# Fitting an antibody to an ApeI dehydratase-like protein

How does a binder cover a surface where greasy and charged side chains sit side by side? The target here, an ApeI dehydratase-like domain-containing protein from Rhodanobacteraceae, presents a strand that runs from hydrophobic L9, I10 and L11 into polar H12, E13, Q14 and R15, with loops and an arginine-bearing helix nearby. Shielding the hydrocarbon from water is generally helpful, but polar groups buried along with it need new partners.

Target sequence: MNTRHADPLILHEQRDDDGCTLQLQVPVDLACFAGHFPQAPVLPGVAQVAWALRLAASRLGTSPHCREMETLKFQHLLRPGDRVTLTLRHDHTNGKLHFAYREAGTAYSSGRLVLEPHA

Starting antibody Fv: VH: QVQLQQSGPRLVRPSQTLSLTCAISGDSISTSSSYLSWIRQSPSRGLEWLGRTFSSGSGENYYAVSVKSRITVNPDTSRNQFTLQLNSVTPEDTALYYCAREGTEVPNAVYFAYWGQGTLVTVSS VL: QSALTQPASVSGSPGQSITISCTGTSSVIGTYDLVSWYQQHPDKAPKVLLYDVSKRPSGVSSRFSGSKSGNTASLTISGLQAEDQADYHCSSLAIGNTWVFGGGTKLTVL

Computed backbone of the complex, before any changes:
Amino acid sequence: MNTRHADPLILHEQRDDDGCTLQLQVPVDLACFAGHFPQAPVLPGVAQVAWALRLAASRLGTSPHCREMETLKFQHLLRPGDRVTLTLRHDHTNGKLHFAYREAGTAYSSGRLVLEPHA
Amino acid sequence: QVQLQQSGPRLVRPSQTLSLTCAISGDSISTSSSYLSWIRQSPSRGLEWLGRTFSSGSGENYYAVSVKSRITVNPDTSRNQFTLQLNSVTPEDTALYYCAREGTEVPNAVYFAYWGQGTLVTVSS
Amino acid sequence: QSALTQPASVSGSPGQSITISCTGTSSVIGTYDLVSWYQQHPDKAPKVLLYDVSKRPSGVSSRFSGSKSGNTASLTISGLQAEDQADYHCSSLAIGNTWVFGGGTKLTVL
């Protein structure tokens, strides 16, 4: 199955007032892996940002569109089949979405997304 | 002890909407972090998963491709229930319908821990 | 239509061990370790036996065990008993956060 826009597998979710924590597994069949090193596939940073925006939109009601990205860090590679925890927090005051991908004490990526205002 | 009790009609006419309700006792769905599913069973198709919703009501619903254009699954946290609506039914929708809930006792474990008793729904003129 | 393939039937005698297979693809079974197994007696709802390929929920007999090799998950029932006569279903979470079920296997205990 070609899953260019597919969500990650979601193994667990926890919600609170301004955020959520999702325990994910990176799918093996994503189309982005074909263009990101067939011999050693990796999950591109843009896919990580896209997942954060999409999952937050449906869970937290945030805009699915960002106009600016701040303080992006990509410290370790995520690969097909990896399990990783995504933490999302909505800063209502400044219109920003904070995301972090972490697992077992390893920080894979994080950032702050400046959201487009809702119409 | 968590228990799922189903209710709804046994006969639905073609082109109408099939509506089923699953009531949960022994736990609050507003405070649990679980997915709530509908699954049906027929001799020709075996078990067929239809869709799931998150127990607190916020978030995204996921649906089987075969029914995605016709199905809605919603929690009702105030009544500790969740519902299935399947629009535009045909005789091929005749099946034994189950509600099910994923377990929460084991983090990161995905399986259907709790099942309703089943509701046989016939779609016929 | 099912992404998971099971034999339609298997049989065994009391005291024997039997194995039921569930075969998918690398993208359903091979990589993820998300297979669960259910026992269903006639006129009853399915009941979970195993999750994550081989783990048993509390209250499930140790006679039920699971394994995976390549794209095939297996349920093994040891010390077969008459009450094990039932239908057995495998399932897995799949991409798109949807579930798939195998076609089911009828176990006859002779």

Residues are numbered sequentially along each chain, not by an antibody convention. A script picks the edits, and each design is built on and compared with the best so far, called the baseline. All structures and binding effects here, however believable, are computed and not measured.

1. What happens when heavy-chain Y35D, S58Y and G59E are combined with light-chain I95V? Result: computed binding goes down sharply. In the baseline, heavy-chain Y35 in CDR-H1 hydrogen-bonds to target E13 and R59. In CDR-H2, S58 bonds to target R15 and G59 pairs backbones with target S58, while I95 in CDR-L3 rests against target T3, P27 and D29. An aspartate near target E13 could be repelled, but the variant has no reliable model and no single edit can be blamed.

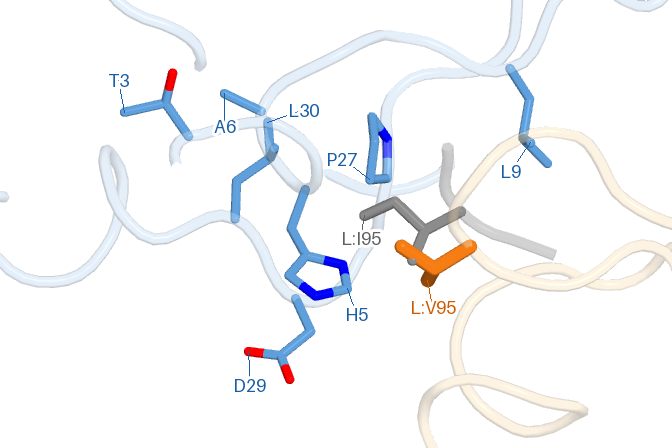
Light-chain I95V near target T3, P27 and D29, with the old side chain gray, the new one orange and target residues blue. Here and below, any dashes link polar atoms that lie close in one sampled model; the text counts only contacts that most of the models share.

2. How does light-chain N97M fare in CDR-L3? Result: it is strongly disfavored by the calculation. The asparagine hydrogen-bonds to the backbone of target P8 and I10 and lies against L9 and I10. Methionine offers hydrocarbon but no amide to make those bonds. That is a likely cause, although the new complex cannot be modelled with confidence.

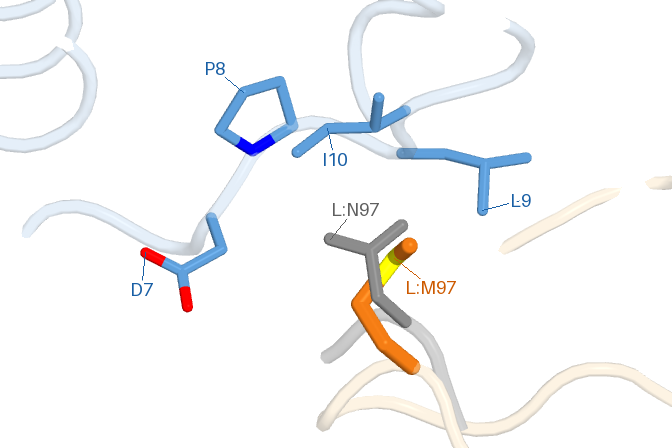
Light-chain N97M beside target D7, P8, L9 and I10.

3. What does a negative charge, light-chain I95E, do in the same loop? Result: computed binding is about unchanged, and the baseline stays. Glutamate loses target T3, keeps contact with P27 and D29, and hydrogen-bonds to the backbone of V28 and D29. It also sits near the negative charge of target D29, which may cancel the gain.

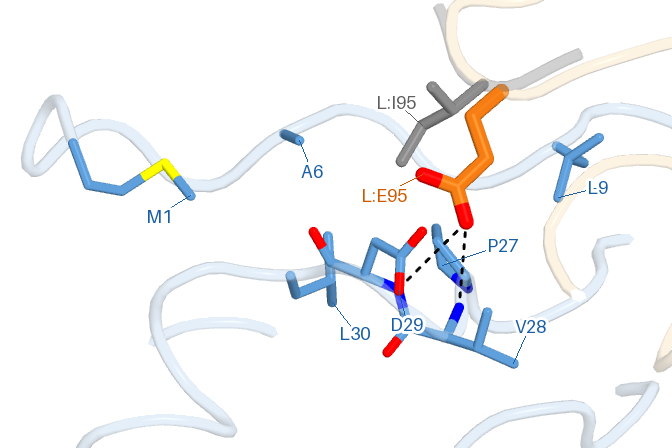
Light-chain I95E with target P27, V28 and D29.

4. What about heavy-chain F54R and G59K together with light-chain Y32L and I95K? Result: this design underperforms badly in silico. It removes the CDR-H2 ring that lies on target E13 and R15. It also removes the CDR-L1 tyrosine that covers target L9, Q25, P27 and V28 and bonds to the V28 backbone. Lost packing or added positive charge near target arginines could be responsible, but no dependable pose emerges and the edits are not separated.

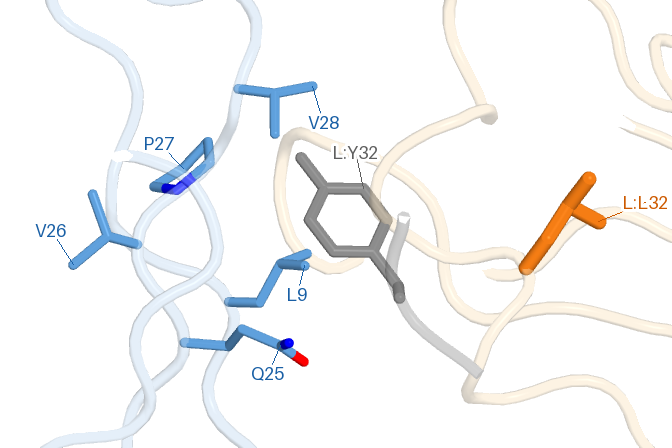
Light-chain Y32L, laid onto the earlier design's pose, with target L9, Q25, P27 and V28.

5. Does a neutral polar side chain, light-chain I95N, change anything? Result: the calculation has no real preference, so isoleucine stays. Asparagine only grazes target L9, P27 and V28. Since giving up the isoleucine's packing costs so little, this position probably contributes little.

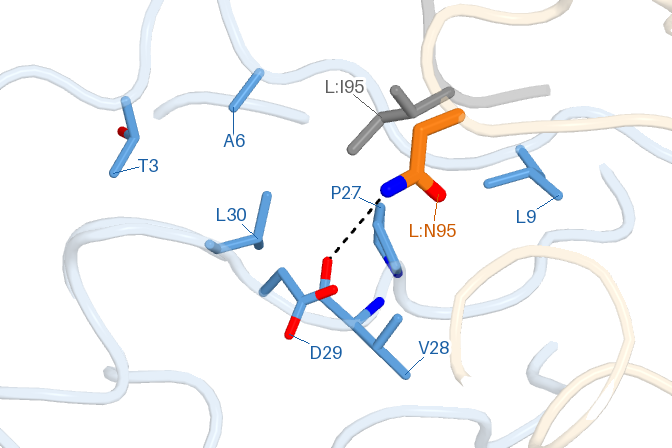
Light-chain I95N near target L9, P27, V28 and D29.

6. How does light-chain N97D compare with the baseline? Result: it is predicted to impair binding severely, and its placement on the target is uncertain. Aspartate has nearly the shape of asparagine, but it is charged and cannot donate a hydrogen bond to a backbone carbonyl. Together with design 2, this suggests that the target backbone at P8 and I10 needs the amide itself.

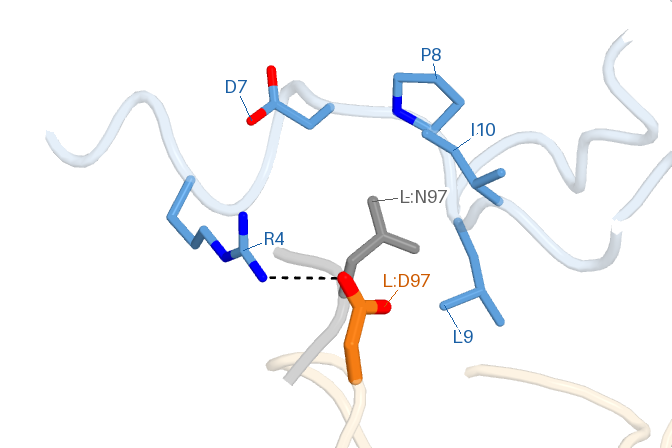
Light-chain N97D with target D7, P8, L9 and I10.

7. What does an added methyl group, heavy-chain G59A, do in CDR-H2? Result: computed binding holds about level, and glycine is retained. The backbone hydrogen bond to target S58 gives way to slight contact with target E13 and R15, so that bond appears dispensable.

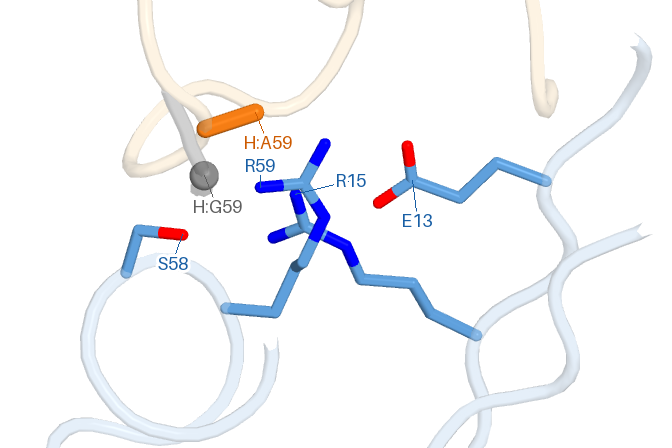
Heavy-chain G59A among target E13, R15, S58 and R59.

8. What comes of lengthening a CDR-H1 side chain with heavy-chain S33Q? Result: the edit is predicted to improve binding and joins the baseline. Serine hydrogen-bonds to the backbone of target E13. Glutamine instead reaches the backbone of R15 and lies along Q14 and R15. The added packing plausibly outweighs a hydrogen bond lost elsewhere, between heavy-chain N108 and target Q23.

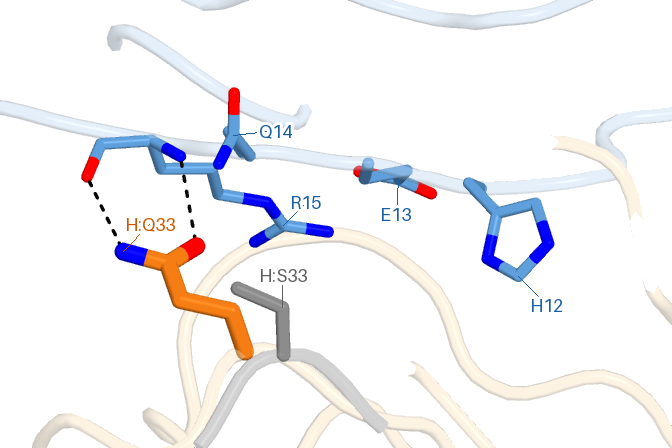
Heavy-chain S33Q alongside target H12, E13, Q14 and R15.

9. What if heavy-chain F54N trades a ring for an amide? Result: the design roughly matches the baseline in silico and is not carried forward. Asparagine still touches target E13 but loses R15. Heavy-chain Y35 and S58 lose hydrogen bonds to target R59 and R15 while gaining packing on I10 and R15, respectively, and the heavy-chain N108 backbone bonds to target R83. These shifts may balance out.

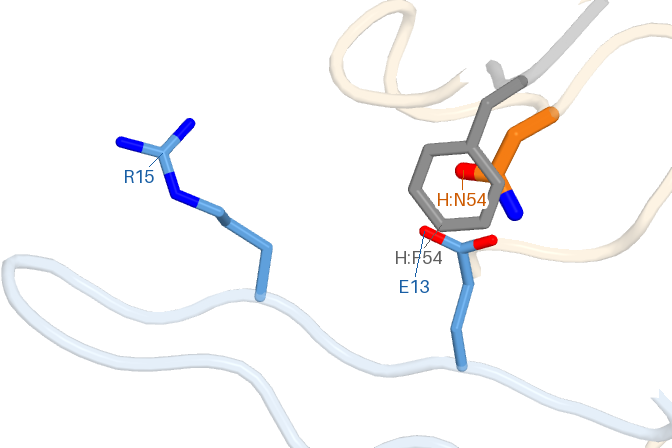
Heavy-chain F54N with target E13 and R15.

10. How does a positive charge in CDR-L1, light-chain Y32R, fare? Result: computed binding goes down, and tyrosine stays. Arginine keeps contact with target L9 and forms a salt bridge with D29, while light-chain D52 gains one with target R83. However, the tyrosine's packing on target Q25, P27 and V28 disappears, as does its bond to the V28 backbone. Light-chain T31 and heavy-chain Y35 lose packing too. The new charge pairs seem a poor exchange for a well-seated ring.

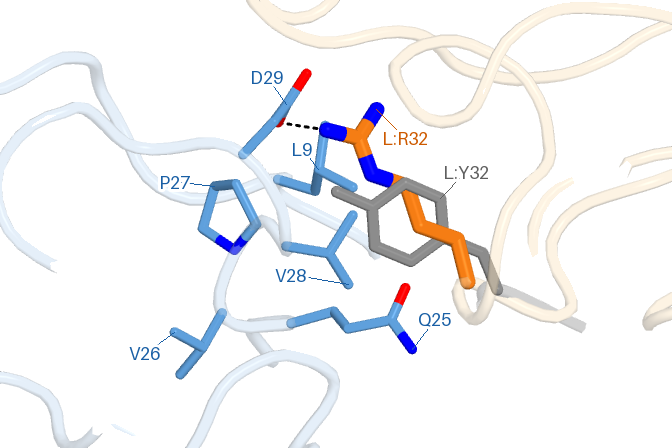
Light-chain Y32R near target L9, Q25, V28 and D29.

11. What is the effect of heavy-chain S56D in CDR-H2? Result: it is favored by the calculation and enters the baseline. Both serine and aspartate merely brush target R15. Meanwhile, heavy-chain Y35 loses its hydrogen bond to target R59, and heavy-chain S58 loses its backbone bond to target R15. The contacts do not explain the gain, though longer-range attraction to the arginine might.

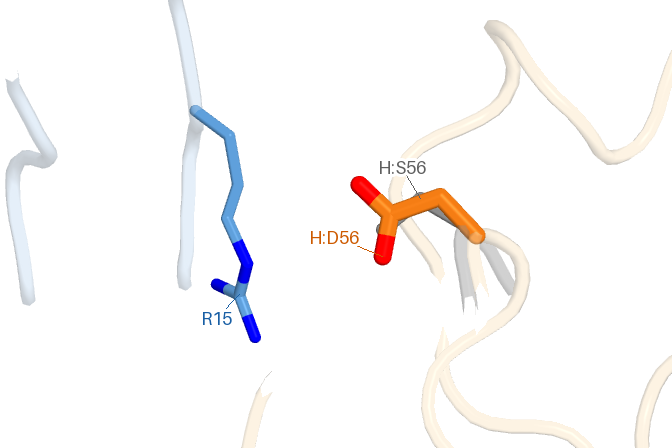
Heavy-chain S56D beside target R15.

12. Does heavy-chain P107K in CDR-H3 make a difference? Result: it is predicted to leave binding much as it is, so the baseline stands. Lysine, like proline, makes only glancing contact with target Q23.

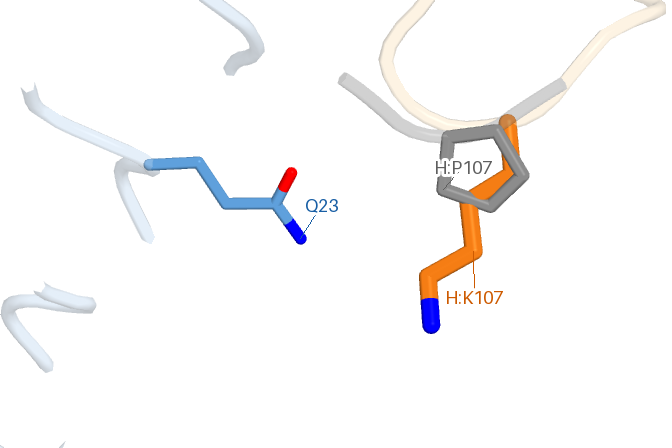
Heavy-chain P107K beside target Q23.

13. What happens when heavy-chain S58L, V106D and P107K are combined with light-chain L93F? Result: the design outperforms the baseline in silico, and all four edits are kept. In CDR-L3, phenylalanine covers target L9 and L11, where leucine reaches only L9. In CDR-H3, positions 106 and 107 go from little or no contact to bonding with target H12 through their backbones, and K107 settles against target Q23. Heavy-chain L58 bonds to target R15 through its backbone, replacing the serine's side-chain bond. Elsewhere, heavy-chain D56 gains a salt bridge to target R15, and heavy-chain Y35 and R52 engage target I10, while heavy-chain E60, Y62 and N108 give up some contact. No edit can take the credit alone, and design 12 suggests that P107K by itself is not enough.

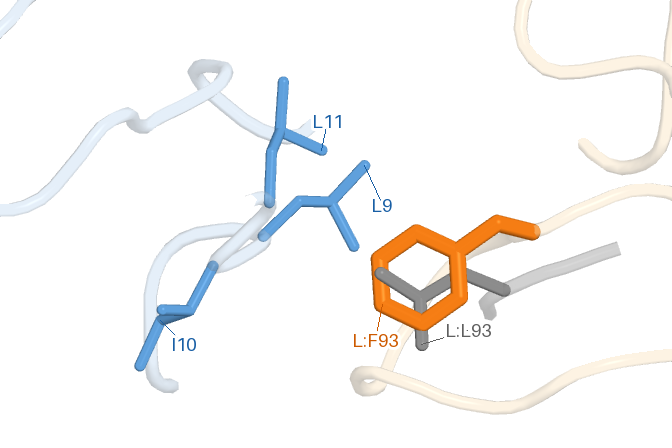
Light-chain L93F with target L9, I10 and L11.

14. What does removing a CDR-L1 side chain with light-chain T31G do? Result: computed binding hardly moves, and threonine stays. Glycine only skims target V28 and G81, whereas threonine rests on V28. New packing of light-chain S27 on target D29 and light-chain Y32 on target P27 may compensate.

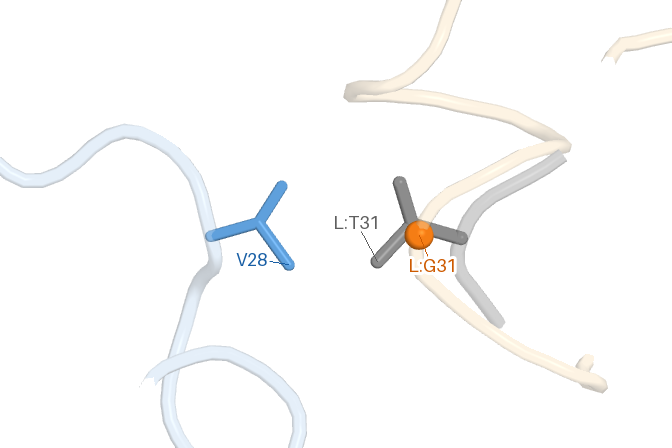
Light-chain T31G beside target V28.

The best overall is design 13, which is predicted to bind far better than the starting antibody. It carries heavy-chain S33Q, S56D, S58L, V106D and P107K, plus light-chain L93F.

Final sequence: VH: QVQLQQSGPRLVRPSQTLSLTCAISGDSISTSQSYLSWIRQSPSRGLEWLGRTFSDGLGENYYAVSVKSRITVNPDTSRNQFTLQLNSVTPEDTALYYCAREGTEDKNAVYFAYWGQGTLVTVSS VL: QSALTQPASVSGSPGQSITISCTGTSSVIGTYDLVSWYQQHPDKAPKVLLYDVSKRPSGVSSRFSGSKSGNTASLTISGLQAEDQADYHCSSFAIGNTWVFGGGTKLTVL

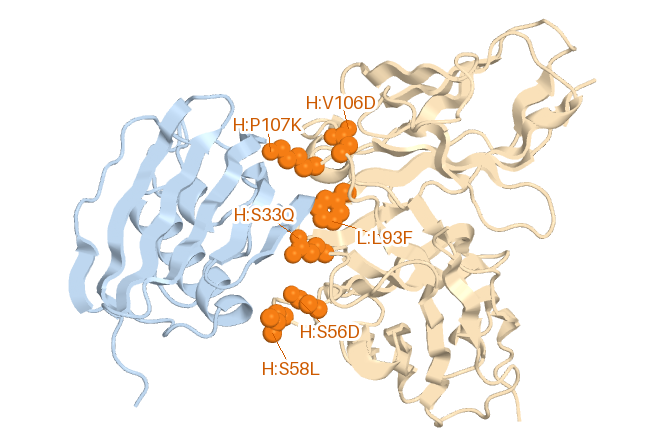
The final complex, with the target pale blue, the binder pale orange and side chains that differ from the start as orange spheres.

What does this target want from a binder? The predictions favor hydrophobic cover for its exposed strand, together with hydrogen bonds to its backbone. Light-chain F93 and L34 and heavy-chain V110 cover the patch formed by target L9 and L11. The calculation prefers an amide at light-chain 97 for the backbone of target P8 and I10, and a tyrosine at light-chain 32 to span target L9 and the V28 loop.

On the polar side, the predictions favor glutamine over serine at heavy-chain 33 and an aspartate at heavy-chain 56, near target R15. The final model also has heavy-chain Y35 on target I10 and E13, heavy-chain E60 paired with target R54 and R59, and the CDR-H3 backbone bonded to target H12, although no design isolates their contributions.

Light-chain 31 and 95 and heavy-chain 54 and 59 tolerate the single edits tried, without clear gain. The changes to avoid, by these predictions, are methionine or aspartate at light-chain 97, arginine at light-chain 32, and the combinations that replace interface aromatics while adding several charges.